Nanobody mutations at the interface with FDXACB1

Our target is human ferredoxin-fold anticodon-binding domain-containing protein 1, or FDXACB1.

Target sequence: LYPPCYVHDVSFWIDQKKGFDELEFHTVARAVSQDTIISIQFLSRFQHPKTQQVSLCYRLTYQTCDKALTQQQVASMQSQFRKEIQQHLYVIPR

Starting nanobody, numbered sequentially along the chain: QVQLQESGGGLVQPGGSLRLSCAASGFTFSSYGMWWVRQAPEKGLEWVSTINQGGSITFYADSVKGRFTVSRDNAKNTLYLQMNSLKPEDAAQYYCARDIYTYTYTGMIRSTTYSYQYRGQGTQVTVSS

This is the structural model for those sequences.
Amino acid sequence: LYPPCYVHDVSFWIDQKKGFDELEFHTVARAVSQDTIISIQFLSRFQHPKTQQVSLCYRLTYQTCDKALTQQQVASMQSQFRKEIQQHLYVIPR
Amino acid sequence: QVQLQESGGGLVQPGGSLRLSCAASGFTFSSYGMWWVRQAPEKGLEWVSTINQGGSITFYADSVKGRFTVSRDNAKNTLYLQMNSLKPEDAAQYYCARDIYTYTYTGMIRSTTYSYQYRGQGTQVTVSS
Repeated sequence: LYPPCYVHDVSFWIDQKKGFDELEFHTVARAVSQDTIISIQFLSRFQHPKTQQVSLCYRLTYQTCDKALTQQQVASMQSQFRKEIQQHLYVIPR
Repeated sequence: QVQLQESGGGLVQPGGSLRLSCAASGFTFSSYGMWWVRQAPEKGLEWVSTINQGGSITFYADSVKGRFTVSRDNAKNTLYLQMNSLKPEDAAQYYCARDIYTYTYTGMIRSTTYSYQYRGQGTQVTVSS
């Protein structure tokens, strides 16, 4: 049987002046999760009609083959990931 | 052709230091995050450290935090790992690696998966009392 698989979404506003570096996003995600994120899906881009702010939404799938992840471990990784992208990619979590 | 070549391994006593280097060619080095991974005999690959494209963001496995420092010199296409306070459990073949991303599309949704396929032959670190 496969180990449990956990799915969490992340949405955030980007800094349009600095831009959004998706390669750095992937690097941060893999490092923070200790390579337990096996895939990331880009789900959507939304531009707010009044402010023109742009948000992006991604879906992260956590799973490992050689140890069981718990829901609490994944929640901790997701929380840390949100913090790291805010600090390093200048995004504002939604 | 992506090529990565590790060097700097050797035999040290516990508590000693080594500096590993990784020479990169065949790709735009400054455009990729880089990784150090290691493999002890009869074990799988273990992540050690990650550094972002510009070198300003670094991450470490808990087992090496405070002892190892990753860095890069993008002008020289070289990745480094300074290893201090070495322990017997650090003995392994050390590899540098570049991510490979695979993209697939289902409608408008883009999925990204990862691989460590671009890595060198490795350099051996041996720690003996």

Every structure and every change in binding described here is a computational prediction, and none has been confirmed by experiment.

We begin with N52K, in the binder's CDR2, which is predicted to bind far worse than the start. Asn52 lies against the target's Glu24 and hydrogen-bonds to it. A lysine might seem a natural partner for that acid, yet the mutant cannot be placed reliably on the target. Perhaps the site needs a short side chain more than a positive charge. We keep Asn52.

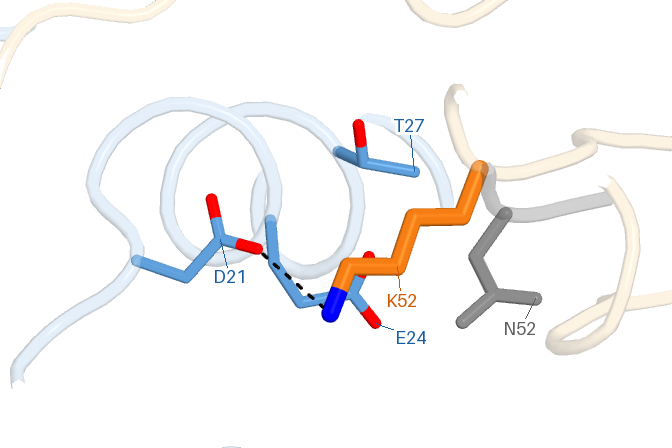
N52K beside target Asp21, Glu24 and Thr27, with the old side chain in gray, the new one in orange and target residues in blue. In every panel, a dashed line is a polar contact in that particular model; the discussion ignores those that don't recur across predictions.

Round two tries G33A in CDR1, and the predicted effect is positive. Gly33 only grazes Thr27, on a target helix, whereas alanine rests against it. The added methyl group plausibly fills a small gap, although the binder's Asn52 loses its packing against target Glu24. This becomes the best design so far.

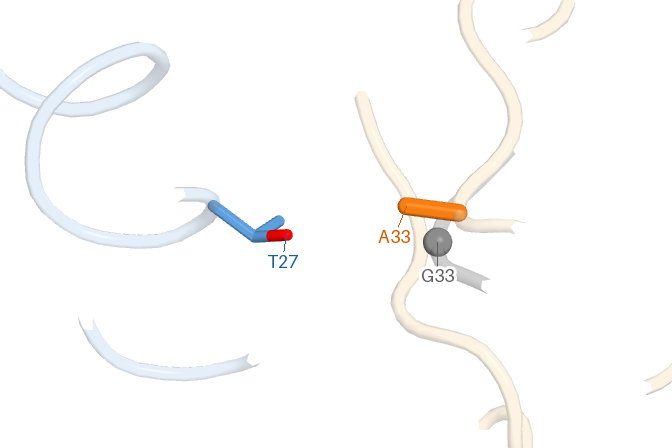
G33A next to target Thr27.

Next comes Y103R in CDR3, which is expected to reduce affinity. Tyr103 hardly reaches the target's Leu23, while arginine leans on it and forms a salt bridge with target Asp21. That looks attractive locally, but the nanobody moves, and its Ala33 and Tyr101 come away from target Thr27 and Leu23, respectively. Those losses may outweigh the new contacts, and we stay with tyrosine.

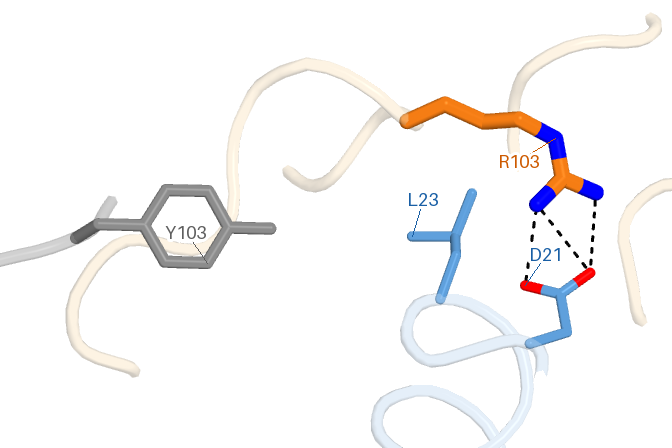
Y103R near target Asp21 and Leu23, with the old binder laid onto the new pose.

With Y114F, also in CDR3, the modelled interface deteriorates sharply. In the best design so far, Tyr114 sits against the target's Arg30, Ile37 and Ile38. Phenylalanine lacks only the hydroxyl, yet no dependable binding arrangement emerges. A polar group on the ring may matter here, though the packing contacts alone do not explain so large an effect. The mutation is dropped.

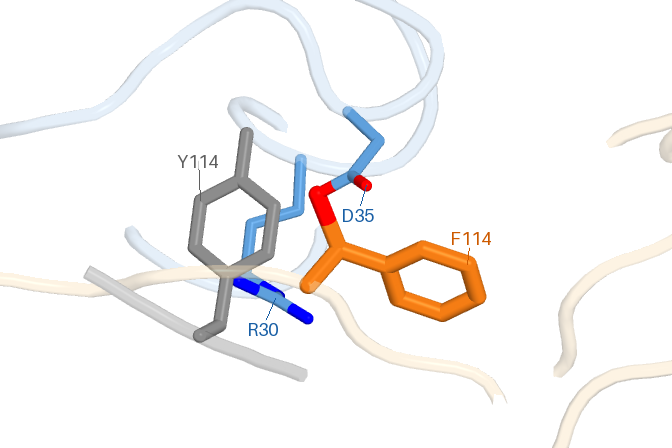
Y114F with target Arg30 and Asp35, the old binder superimposed on the new pose.

Round five pairs two CDR3 mutations, D99Y/I109V, and the design is predicted to bind worse. Asp99 has a salt bridge with the target's Arg30. Tyrosine touches that arginine and hydrogen-bonds to both it and target Asp35, but offers no countercharge. At binder position 109, the smaller valine still reaches target Gln41 but loses Leu43, and the binder's Ser111 gives up its hydrogen bond to Gln41. Either mutation could be responsible, and we keep neither.

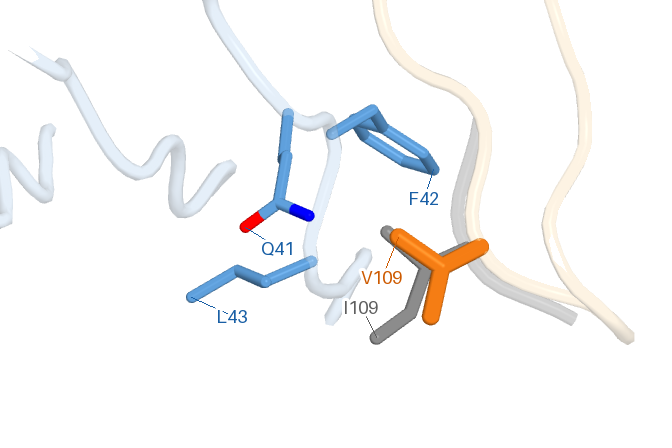
I109V beside target Gln41, Phe42 and Leu43.

For T113H in CDR3, the predicted effect is strongly negative. Thr113 rests on Ser39, in a target strand, and with histidine there is no trustworthy model of the complex. Threonine's branched side chain favors an extended backbone, so a bulkier ring may disturb the way this loop lies along the strand. Thr113 stays.

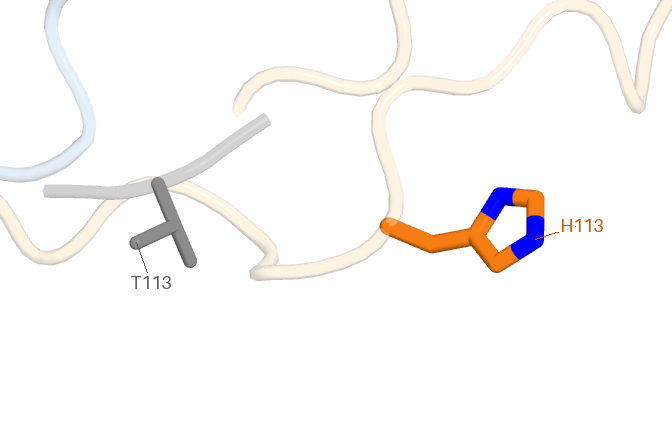
T113H with the old binder laid onto the new pose and no target residue near enough to draw.

Round seven, I109M/Y114L in CDR3, is expected to reduce affinity greatly. Methionine preserves the contacts of Ile109 with the target's Gln41 and Leu43. Leu114 holds on to target Arg30 and Ile37 but loses Ile38, and farther away the binder's Ala33 and Phe59 part from target Thr27 and Val32, respectively. The missing aromatic ring is a reasonable suspect, but the pair does not isolate it. Both mutations are set aside.

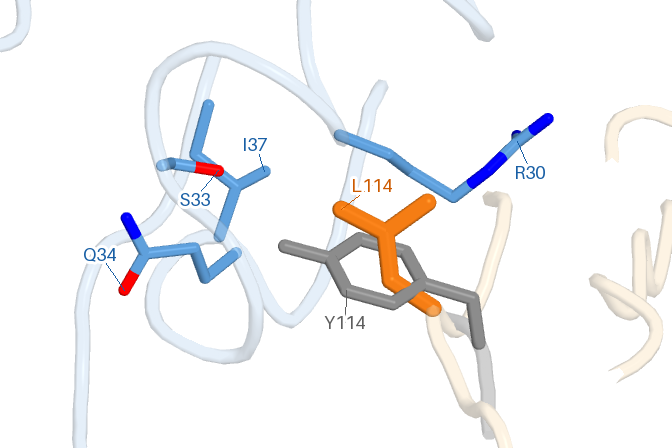
Y114L among target Arg30, Ser33, Gln34 and Ile37, with the old binder overlaid on the new pose.

In the same loop we now try S111T/Y114W, and the modelled interface improves. Thr111 retains serine's hydrogen bond to the target's Gln41 and adds packing against it. Trp114 keeps target Arg30 and Ile38, trades Ile37 for His26, Ser39 and Ile40, and makes a main-chain hydrogen bond with the backbone of Ile38. The broad indole seems suited to spanning helix and strand, and like tyrosine it carries a polar group. There are losses too, including the hydrogen bond from binder Tyr116 to target Asp35. We cannot divide the credit, and both mutations enter the best design so far.

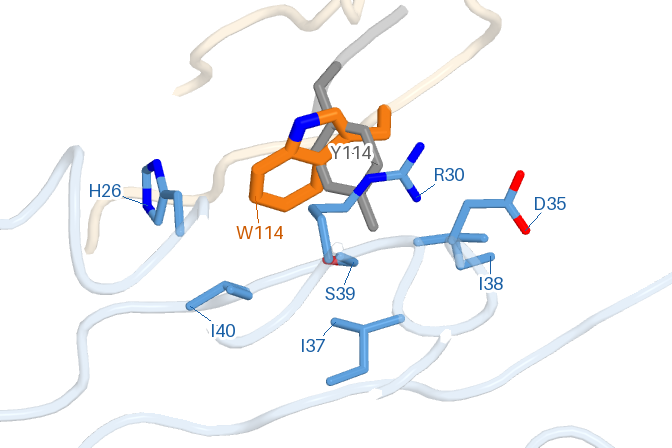
Y114W surrounded by target His26, Arg30, Asp35 and Ile37 through Ile40.

Round nine, T111S/Y116T in CDR3, is predicted to bind much worse. Neither residue at binder position 116 has a stable contact with the target. The nanobody nevertheless repositions, and the restored Ser111 leaves target Gln41 to hydrogen-bond with Arg30 and the backbone of Ile37. The binder's Arg110 loses both its salt bridge to target Glu22 and its backbone pairing with Phe42. Since serine served in earlier designs, Tyr116 may help hold the loop in shape, but it is not tested alone. We retain Thr111 and Tyr116.

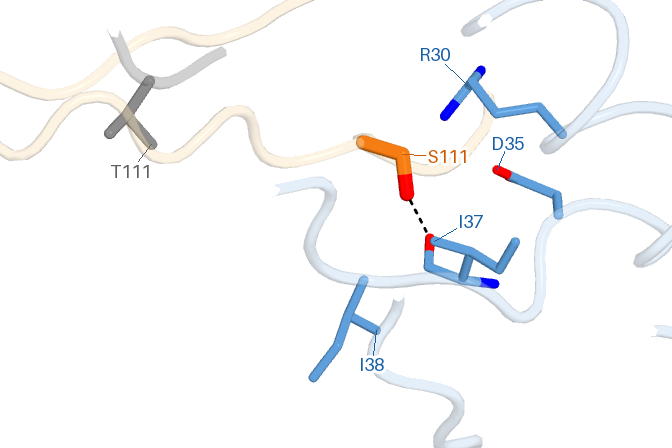
T111S near target Arg30, Asp35, Ile37 and Ile38, with the old binder laid onto the new pose.

Moving to CDR2, T50L has a large negative predicted effect. Thr50 touches the target's Ala31, and leucine extends to Thr27 and Arg30 as well. Its neighbors rearrange, however: binder Ala33 loses target Thr27, and binder Asn52 loses its hydrogen bond to target Glu24. The larger side chain probably crowds a patch that already fits, so we keep threonine.

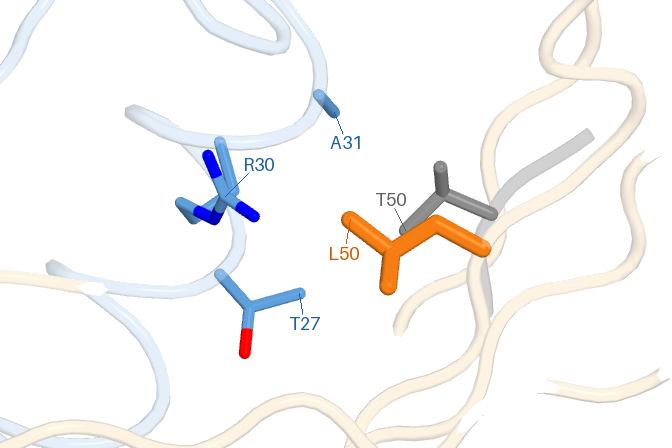
T50L against target Thr27, Arg30 and Ala31.

Round eleven changes CDR2 and CDR3 together with N52Y/T111Y, and the modelled interface deteriorates severely. Asn52 and Thr111 hydrogen-bond to the target's Glu24 and Gln41, respectively, and with tyrosines in their place the nanobody finds no convincing position. Excess bulk would fit the earlier lysine result at position 52, though either ring could be the cause. Neither goes forward.

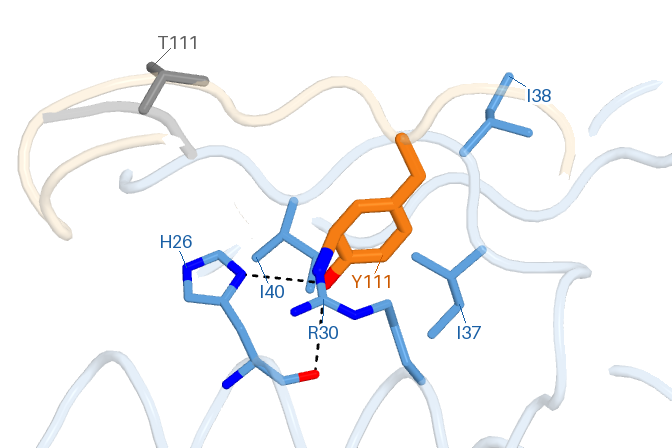
T111Y with target His26, Arg30, Ile37, Ile38 and Ile40, the old binder superimposed on the new pose.

T112S, in CDR3, is expected to reduce affinity substantially. Thr112 lies against the target's His26 while its backbone pairs with that of target Ile40. Serine removes just a methyl group, yet the placement of the whole binder becomes uncertain. The loop may grow more flexible, but the contacts give no firm explanation. We discard the serine.

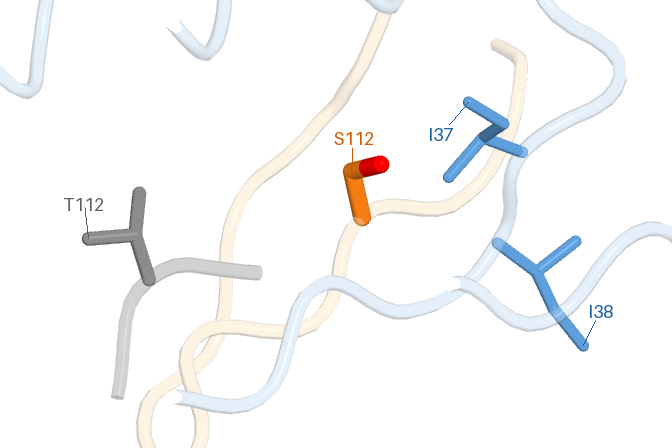
T112S near target Ile37 and Ile38, with the old binder overlaid on the new pose.

Round thirteen combines CDR2 and CDR3 mutations in Q53K/T112A, which is expected to enhance affinity. Gln53 hydrogen-bonds to the target's Thr27, whereas lysine forms a salt bridge with Asp21 in a target loop. Ala112 gives up the contact with target His26 but preserves the backbone bond to Ile40, and the binder's Trp35 and Trp47 gain packing. So threonine's side chain is not indispensable, at least alongside Lys53, and lost packing alone is unlikely to explain the serine result. The charge pair may be what helps, though it is not isolated. Both mutations join the best design so far.

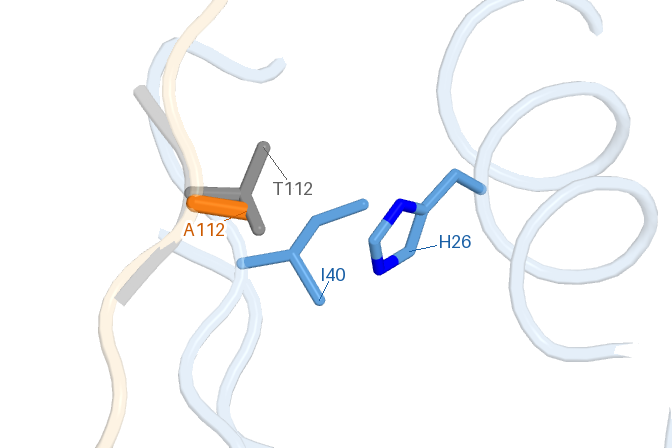
T112A beside target His26 and Ile40.

Next is K53Q/Y101S, in CDR2 and CDR3, and it is predicted to bind far worse. Returning to glutamine removes the salt bridge with the target's Asp21, leaving only glancing contacts. Tyr101 covers target Leu23, His26 and Arg30 and hydrogen-bonds to the arginine, while serine merely brushes Leu23. The nanobody also shifts, perhaps because it loses both holds at once. We keep Lys53 and Tyr101.

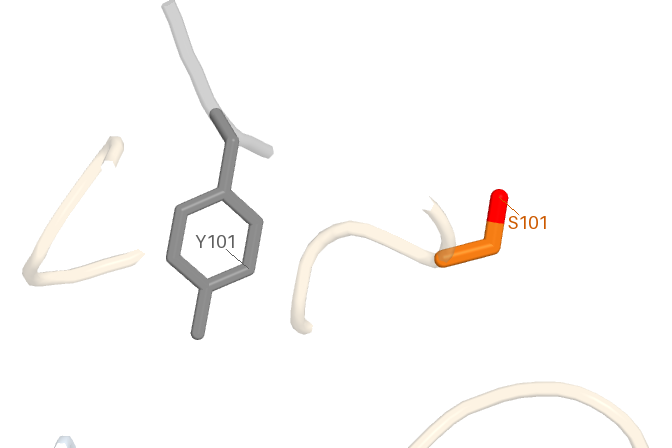
Y101S with the old binder laid onto the new pose and no target residue within drawing range.

With K53Q/Y101H at the same positions, the predicted effect is strongly negative. His101 maintains contact with the target's His26 and Arg30, but lacks tyrosine's reach to Leu23 and its hydrogen bond to Arg30. The salt bridge to target Asp21 is gone again, and the binder moves. A smaller ring does not rescue the design, but because this round and the previous one both remove Lys53, we cannot tell how much is due to position 101. This pair is also left behind.

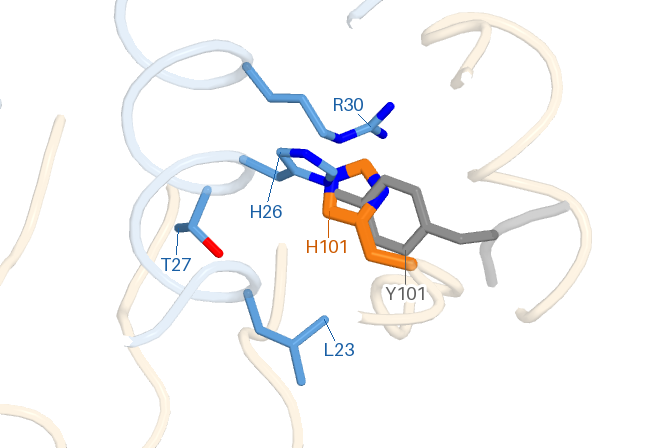
Y101H among target Leu23, His26, Thr27 and Arg30.

The best design overall is therefore the one from round thirteen, carrying G33A/Q53K/S111T/T112A/Y114W. It is predicted to bind far better than the start, and its interface is modelled with confidence.

Final sequence: QVQLQESGGGLVQPGGSLRLSCAASGFTFSSYAMWWVRQAPEKGLEWVSTINKGGSITFYADSVKGRFTVSRDNAKNTLYLQMNSLKPEDAAQYYCARDIYTYTYTGMIRTATWSYQYRGQGTQVTVSS

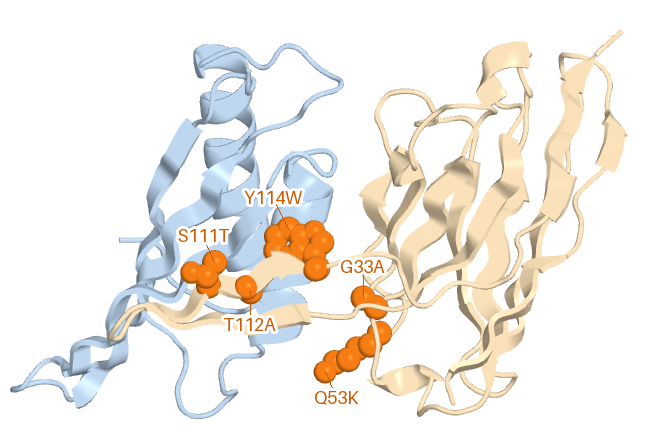
The whole final complex, with the target in pale blue, the binder in pale orange and the side chains that differ from the start as orange spheres.

So what does this target want from a binder? The predictions favor a CDR3 that runs along the target's strand, with the backbones of binder Arg110 and Ala112 bonded to target Phe42 and Ile40. Along that stretch they favor a hydrophobic residue at 109 long enough to reach target Leu43, compact residues at 111 and 113, and threonine or alanine at 112. Position 114 appears to want a large aromatic ring bearing a polar group, tryptophan in the best design.

Around the target's helix, the predictions favor small binder side chains at 33 and 50, a short hydrogen-bonding asparagine at 52, and aromatic cover from Trp35, Trp47, Phe59 and Tyr101. Complementary charges complete the modelled interface, with binder Lys53, Asp99 and Arg110 meeting target Asp21, Arg30 and Glu22, respectively.

The predictions argue against extra bulk at binder positions 50, 52 and 113, arginine at 103, serine at 112 and phenylalanine at 114. Paired mutations also suggest caution in replacing Asp99, Tyr101 or Tyr116, or in giving up Lys53. Above all, they favor mutations that fit the existing binding arrangement, since a side chain can gain contacts of its own while the modelled interface as a whole deteriorates.